# An antibody Fv against a nuclear transport factor 2 family protein

The target is a nuclear transport factor 2 family protein from Marinicella, possibly a single domain of it: MHTTDVAQKYFDLSNQAELATIADLIHPQATYSSDNTGLYYGRKSIMQMMQQFFALHQSLHWHIDSLKQLSDHIVEIEFTCKYITADDQGSRQGIERIVAVDGQIRHIEVQAINS

The starting binder is an antibody Fv: VH: QVQLVQSGAEVKKPGSSVKVSCKASGYTSNRYAIHWVRQAPGQGLEWIGYIHLRDGETEYNQKFKDKATITADESTNTAYMELSSLRSEDTAVYYCARTDIGDAYWGQGTLVTVSS VL: DIQMTQSPSTLSASVGDRVTITCSASSSIISIHWYQQKPGKAPKLLIYTTSNLQSGVPARFSGSGSGTEFTLTISSLQPDDFATYYCHQLASILWTFGQGTKVEVK

Modelled complex:
Amino acid sequence: MHTTDVAQKYFDLSNQAELATIADLIHPQATYSSDNTGLYYGRKSIMQMMQQFFALHQSLHWHIDSLKQLSDHIVEIEFTCKYITADDQGSRQGIERIVAVDGQIRHIEVQAINS
Amino acid sequence: QVQLVQSGAEVKKPGSSVKVSCKASGYTSNRYAIHWVRQAPGQGLEWIGYIHLRDGETEYNQKFKDKATITADESTNTAYMELSSLRSEDTAVYYCARTDIGDAYWGQGTLVTVSS
Amino acid sequence: DIQMTQSPSTLSASVGDRVTITCSASSSIISIHWYQQKPGKAPKLLIYTTSNLQSGVPARFSGSGSGTEFTLTISSLQPDDFATYYCHQLASILWTFGQGTKVEVK
Repeated sequence: MHTTDVAQKYFDLSNQAELATIADLIHPQATYSSDNTGLYYGRKSIMQMMQQFFALHQSLHWHIDSLKQLSDHIVEIEFTCKYITADDQGSRQGIERIVAVDGQIRHIEVQAINS
Repeated sequence: QVQLVQSGAEVKKPGSSVKVSCKASGYTSNRYAIHWVRQAPGQGLEWIGYIHLRDGETEYNQKFKDKATITADESTNTAYMELSSLRSEDTAVYYCARTDIGDAYWGQGTLVTVSS
Repeated sequence: DIQMTQSPSTLSASVGDRVTITCSASSSIISIHWYQQKPGKAPKLLIYTTSNLQSGVPARFSGSGSGTEFTLTISSLQPDDFATYYCHQLASILWTFGQGTKVEVK
């Protein structure tokens, strides 16, 4: 599975809130860095953070505005995320970089922009 | 066409152990976690735990942590669940299952009967 | 851990009735799945991600909800719909099922 296919699958699964299936794409020793949620090591830790993040929302949807392969293993995604919580709704933009090898995610970096 | 095929029914005496198998076939069958689920007679579904076939990572429901041991053989795409120190209340149908977007795949179930 | 509580545990209904089953989560979750199970058979996926019908599932089935409250509705019960229904939480890597709702002939 090419790195761009892994990134697309990851966003598709995120938009369907299929967190258990996202775990299947993530390497056991992967790392995750986000301006919004912090730094995480390991699939279990990353998935716990994602479960908690999704649970804060009534609705989440990421639109891919651009998808660019930076190298053989690195994809950069510009996205707009539309969200609804119990108290708020809106959208935020960001940049996500996904590092994947042999069809598994090794690192995810999320950088907020225009916030 | 993902399929999960389980080993056949078992009758066991209290205090013994049993090992149930779940062979996964079809595209991408080794990339997904295999979950084990118990259903005692007339009762609901209880999650036991999972294993990722590709890397062997497991996690367990705390209720079953000292009862069940989940293992895998990636070369045959087969997950195993061993139940130890069997008691009559371990009598149940045991399922293996996995999910993907818009899909759920369940084995046919394995009846384990524990009787003296 | 997130606990799922279904209501009612048993429901008596007639063909043609509108049936509503609820599932309450102990803390907020974004989505659930619904399964149908008949005696001696493995569970069958009906609804994934709260409201999406699995391929081949009749349009009389629908799902809705958010936060801690989710529902499965059968708009006009058919003979094939007498079964037990389970909600399933998998928004985390740890699975949790509701205790089940048996829909039986009135």

The site combines helical residues of the target, including Lys9, Asp24, Arg43, Lys44 and Gln51, with loops bearing Glu18, Pro28 and Asp102 and a strand bearing Gln104. Binder residues are marked HC (heavy chain) or LC (light chain) and numbered sequentially along each chain; unmarked residues belong to the target. Each variant is compared with the parent sequence, the best design up to that point.

None of these binders has been made or tested, and all structures and outcomes are computed.

## 1. HC D100G

The binder with HC D100G is predicted to underperform the parent sequence by far. HC Asp100, in CDR-H3, forms a salt bridge with Lys9. Glycine gives up that charge and may loosen the loop, and the variant cannot be placed reliably on the target.

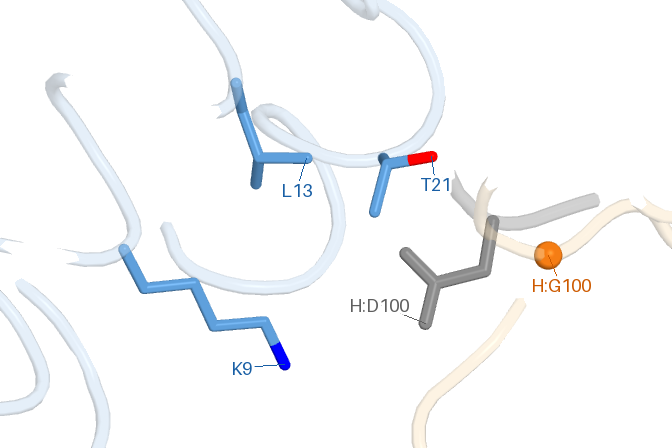
HC D100G near Lys9, Leu13 and Thr21, with the old side chain gray, the new one orange and target residues blue. Each close-up shows one of several predicted models, with close polar atoms joined by dashes; only those that persist from model to model count as bonds in the text.

## 2. HC R31Y/D55I and LC L90Q

If the binder takes on HC R31Y/D55I and LC L90Q, its engagement with the target will likely be severely impaired. HC Asp55 pairs with Arg43, which isoleucine cannot do, while HC Arg31 and LC Leu90 only graze the target. With no dependable pose, the three effects cannot be separated.

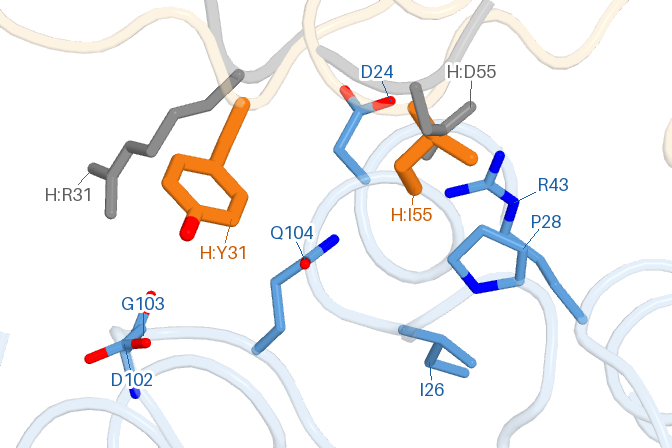
HC R31Y/D55I laid onto the earlier design's pose, near Asp24, Pro28, Arg43 and Asp102.

## 3. HC D55E

As long as HC D55E is included, the binder is expected to underperform the parent sequence. HC Asp55, in CDR-H2, rests against Pro28 while pairing with Arg43. Glutamate keeps the charge, yet the pose becomes uncertain, suggesting that the extra methylene misplaces the carboxylate.

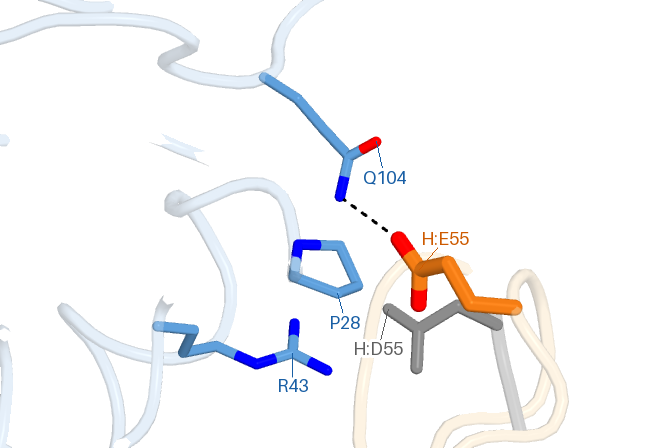
HC D55E near Pro28, Arg43 and Gln104.

## 4. HC D100V

The binder with HC D100V is predicted to fall far behind the parent sequence. Valine is close to aspartate in size but cannot pair with Lys9, and no reliable pose emerges. Since glycine fares as poorly, the missing carboxylate is the likeliest common cause.

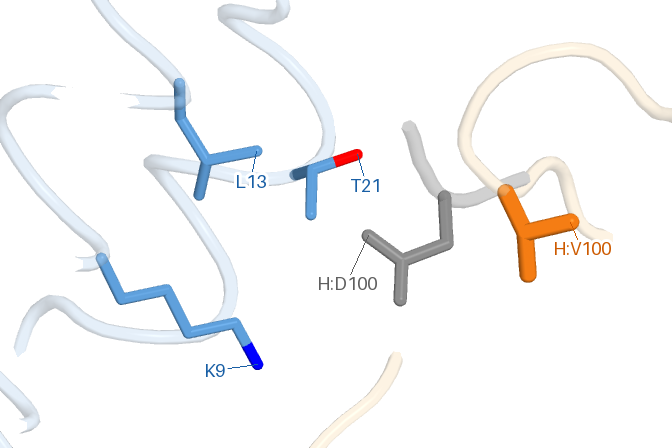
HC D100V near Lys9, Leu13 and Thr21.

## 5. HC Y32N/E57P/T99A

With HC Y32N/E57P/T99A, engagement will likely be greatly impaired. The replacements remove the HC Tyr32 ring from Asp24, the HC Glu57 salt bridge to Arg43 and a faint contact of HC Thr99 with Thr21. Proline also constrains CDR-H2. The pose is unresolved, and no single cause can be assigned.

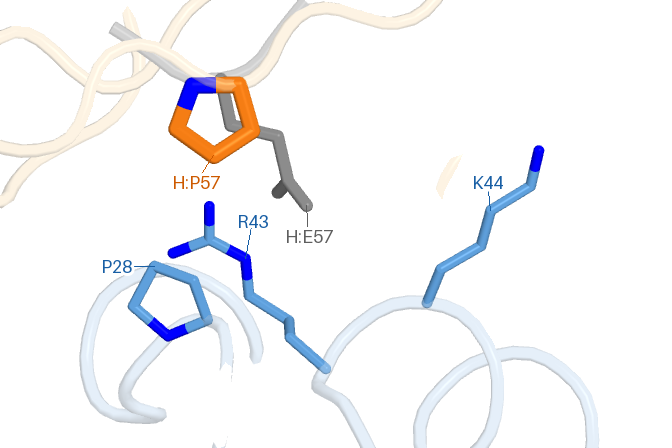
HC E57P near Pro28, Arg43 and Lys44.

## 6. HC R31L

As long as HC R31L is included, the binder is expected to underperform the parent sequence badly. HC Arg31, in CDR-H1, merely brushes Met1 and Asp24, so its contacts do not explain why the leucine variant lacks a credible pose. A positive charge may help near this acidic surface.

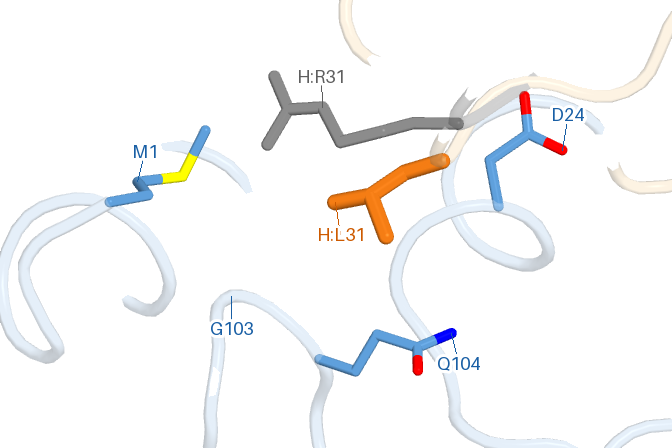
HC R31L near Met1, Asp24 and Gln104.

## 7. HC D55E/T58I and LC L90P

The binder with HC D55E/T58I and LC L90P is predicted to underperform the parent sequence. HC Thr58 bonds to Lys44 through its backbone, which isoleucine could in principle also do, and LC Leu90 lies loosely beside Glu18 to Ala20. The pose is uncertain, but HC D55E is unfavorable alone, so its companions cannot be judged.

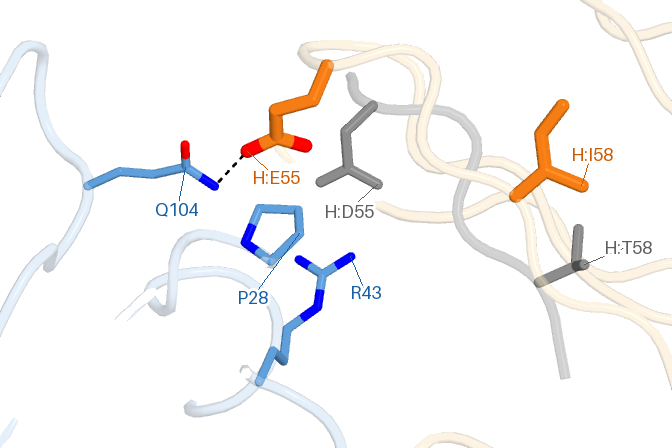
HC D55E/T58I near Pro28, Arg43 and Gln104.

## 8. HC D100G and LC S31A/S92F

If the binder takes on HC D100G and LC S31A/S92F, its engagement will likely be sharply impaired. LC Ser31 scarcely reaches Ala17, and LC Ser92 lies against Gln51, where phenylalanine adds considerable bulk. No trustworthy pose results, and losing the Lys9 salt bridge could suffice to explain that.

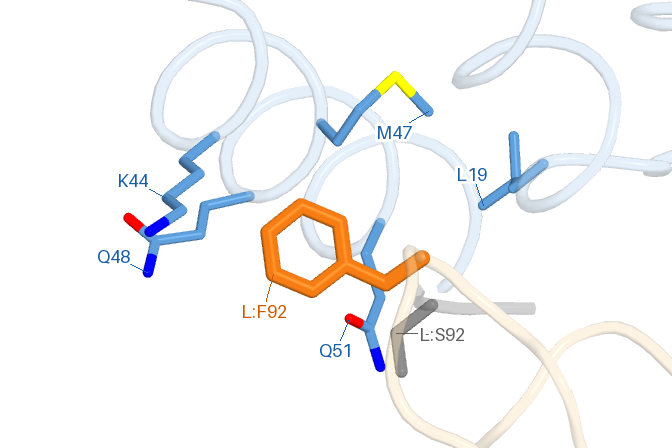
LC S92F near Met47, Gln48 and Gln51.

## 9. LC A91Q

As long as LC A91Q is included, the binder is expected to outbind the parent sequence. LC Ala91, in CDR-L3, hardly reaches Leu19 and Gln51, whereas the longer glutamine packs against Ala17 and Leu19, apparently filling spare room.

LC Ser31 gains a hydrogen bond to the Gln16 backbone, LC His33 meets Glu18, and HC Arg31 meets Asp102. Meanwhile HC His52 releases Asp24, and HC Arg54 loses its bond to the Asp102 backbone. The replacement is carried forward.

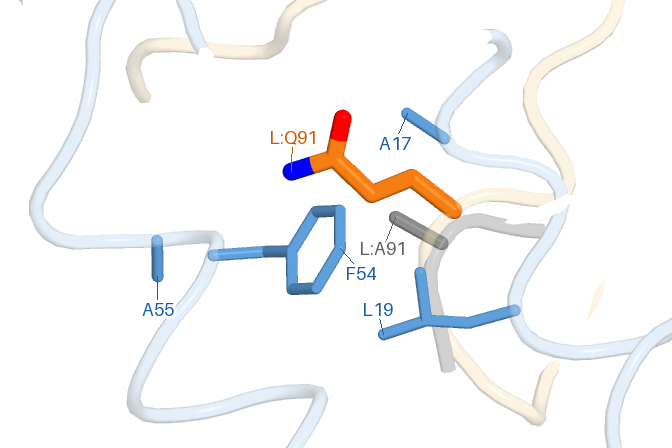
LC A91Q near Ala17, Leu19 and Phe54.

## 10. HC R54Q

The binder with HC R54Q is predicted to outbind the parent sequence. HC Arg54 now has no stable partner, while glutamine hydrogen-bonds to Gln104, and HC Glu59 gains packing against Lys44. A shorter, neutral amide plausibly suits a spot near the positive Arg43. This replacement is also kept.

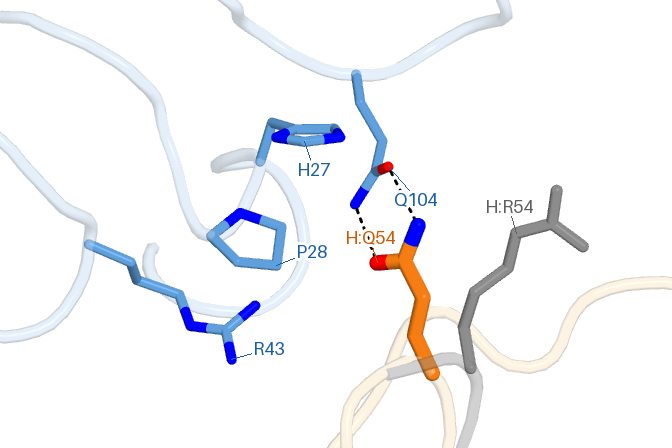
HC R54Q near Pro28, Arg43 and Gln104.

## 11. HC T58N and LC I30L/S92H

If the binder takes on HC T58N and LC I30L/S92H, its engagement will likely be preserved. LC His92 adds a hydrogen bond to Gln51, and LC Leu30 trades Leu60 for Gln58 and Ser59. However, HC Asn58 loses the backbone bond to Lys44, and LC Ile93 leaves Met47. Gains and losses may cancel, and the parent sequence stays.

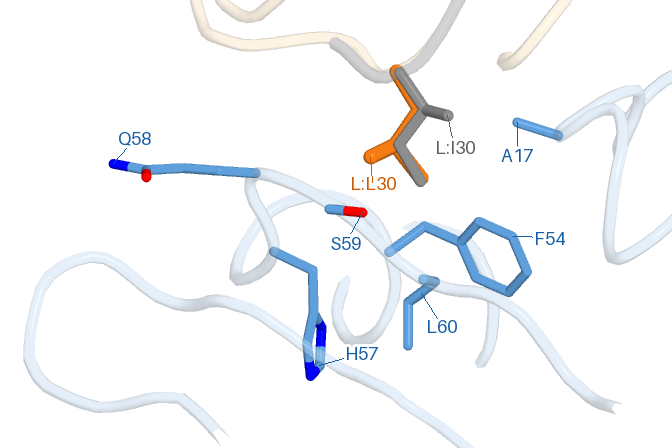
LC I30L near Ala17, Phe54, Gln58, Ser59 and Leu60.

## 12. HC I101Y

As long as HC I101Y is included, the binder is expected to track the parent sequence closely. HC Ile101 lies against Lys9 and Leu13, and tyrosine shifts to Leu13 and Gln16. Contacts elsewhere with Asp102, Thr21 and Glu18 lapse. The ring seems to fit without net benefit and is not adopted.

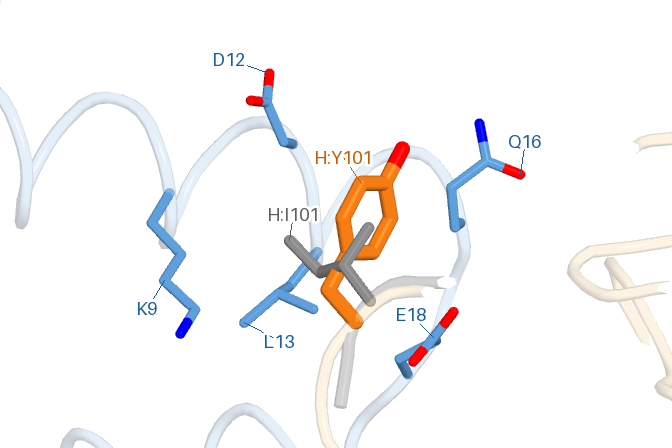
HC I101Y near Lys9, Leu13 and Gln16.

## 13. HC R31Y/D55E/E59P

The binder with HC R31Y/D55E/E59P is predicted to underperform the parent sequence by a wide margin. HC Arg31 by now bonds to the Asp102 backbone, and HC Glu59 pairs with Lys44. Both side chains are lost alongside the unfavorable lengthening of HC Asp55. Any of these could contribute, and the binding mode is unresolved.

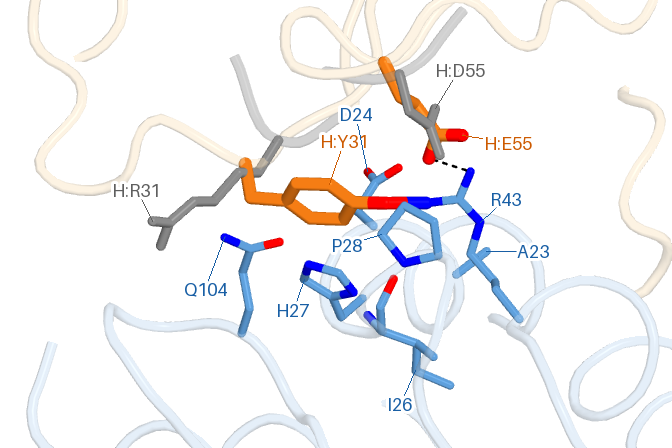
HC R31Y/D55E near Asp24, Pro28, Arg43 and Gln104.

## 14. HC E57K and LC S28K/L90Y

With HC E57K and LC S28K/L90Y, engagement will likely be heavily impaired. HC Glu57 pairs with Arg43 and lies against Lys44, so lysine probably turns attraction into repulsion. LC Ser28 is peripheral, while LC Leu90 now packs against Glu18 and bonds backbone to backbone with Ala20, where tyrosine might crowd. Without a reliable pose, these remain conjectures.

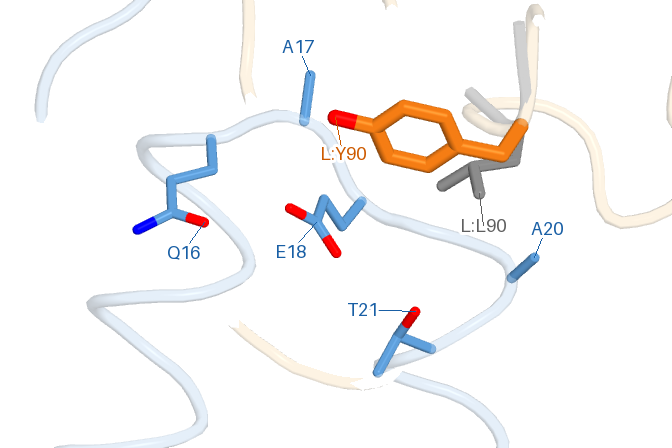
LC L90Y laid onto the earlier design's pose, near Glu18, Ala20 and Thr21.

## 15. HC A33I

As long as HC A33I is included, the binder is expected to underperform the parent sequence. Isoleucine keeps the backbone hydrogen bond from HC Ala33 to Asp24, but its neighbors rearrange. HC His52 exchanges packing on Ala23 for hydrogen bonds to that residue's backbone and Arg43, HC Arg98 pairs with Asp24, and HC Thr58 releases Lys44. The branched side chain may cause strain that the new bonds do not repay.

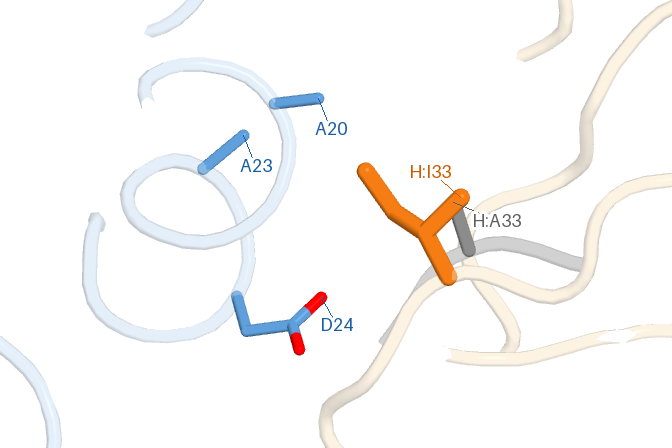
HC A33I near Ala20, Ala23 and Asp24.

## 16. HC H52Y and LC L90R/S92T

The binder with HC H52Y and LC L90R/S92T is predicted to outbind the parent sequence. HC His52 packs against Ala23 and Arg43; tyrosine stays on Arg43 and reaches Asp24 with both packing and a hydrogen bond. LC Arg90 forms a salt bridge with Glu18 and keeps the Ala20 backbone bond, while LC Thr92 remains against Gln51.

LC His33 and LC Thr49 also engage Glu18, though some contacts with Lys44, Thr21 and Leu60 fade. Better pairing with the two acidic residues may explain the gain, but no replacement is isolated. All three are carried forward.

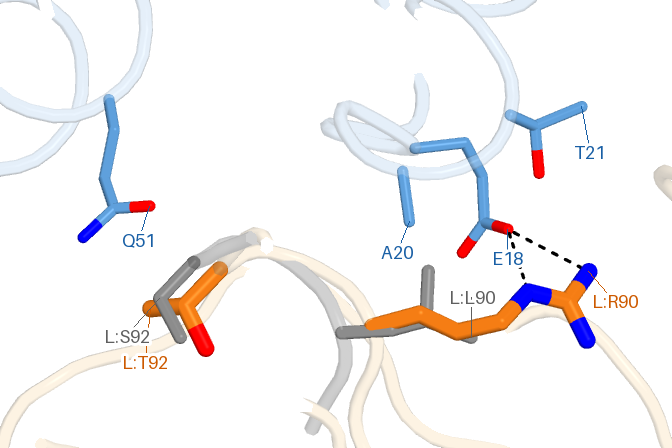
LC L90R/S92T near Glu18, Ala20 and Gln51.

## 17. HC Q54P

If the binder takes on HC Q54P, its engagement will likely be greatly impaired. The hydrogen bond to Gln104 disappears, as do HC Tyr32 packing and the HC Tyr52 bond at Asp24, despite gains at Thr21, Leu60 and Gln51. Arginine was tolerated here without a lasting contact, so proline probably does additional harm by distorting CDR-H2.

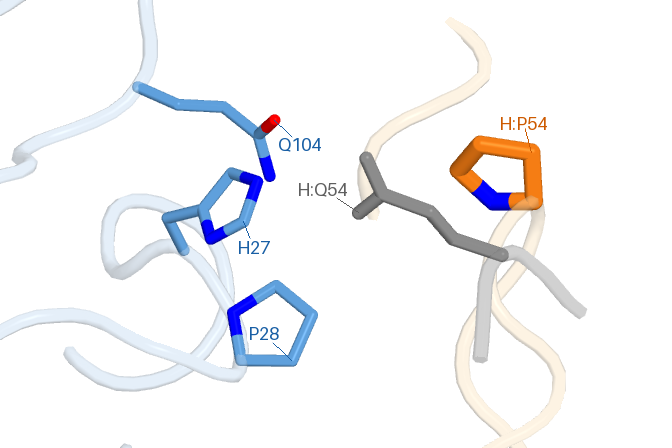
HC Q54P near His27, Pro28 and Gln104.

## 18. LC R90T

As long as LC R90T is included, the binder is expected to outbind the parent sequence. Threonine replaces the Glu18 salt bridge with a hydrogen bond and retains the backbone bond to Ala20. A compact hydroxyl group may satisfy Glu18 with less crowding and less loss of flexibility than arginine. The replacement is kept.

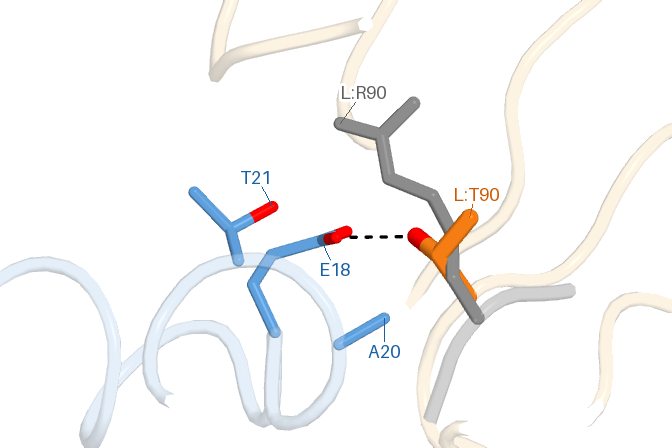
LC R90T near Glu18, Ala20 and Thr21.

## What the target wants from a binder

The best design carries HC H52Y/R54Q and LC L90T/A91Q/S92T, has a confidently modelled interface and is predicted to bind far better than the start: VH: QVQLVQSGAEVKKPGSSVKVSCKASGYTSNRYAIHWVRQAPGQGLEWIGYIYLQDGETEYNQKFKDKATITADESTNTAYMELSSLRSEDTAVYYCARTDIGDAYWGQGTLVTVSS VL: DIQMTQSPSTLSASVGDRVTITCSASSSIISIHWYQQKPGKAPKLLIYTTSNLQSGVPARFSGSGSGTEFTLTISSLQPDDFATYYCHQTQTILWTFGQGTKVEVK

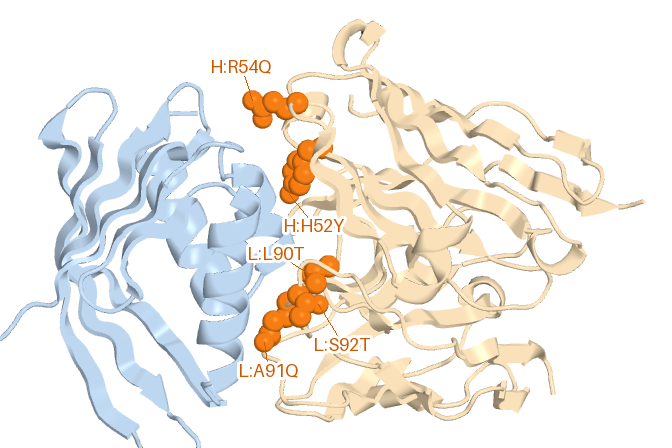
The final complex, with the target pale blue, the binder pale orange and side chains that differ from the start as orange spheres.

The predictions favor acidic side chains opposite the target's basic residues: HC Asp100 for Lys9, HC Asp55 and HC Glu57 for Arg43, and HC Glu59 for Lys44. Single replacements support the two aspartates, whereas the glutamates were changed only in combinations.

Around Asp24, they favor a small HC Ala33 accompanied by HC Tyr32 and HC Tyr52. HC Arg31 serves the Asp102 backbone, and the amide of HC Gln54 serves Gln104. Glu18 is best met by neutral hydrogen-bonding groups, with LC Thr90 joining LC Ser31 and LC His33. LC Gln91 supplies reach toward Ala17, and HC position 101 accepts isoleucine or tyrosine against Leu13.

The changes to avoid, according to the predictions, are removing the charge of HC Asp100, lengthening HC Asp55, and placing leucine at HC position 31, a bulky isoleucine at HC position 33 or proline at HC position 54.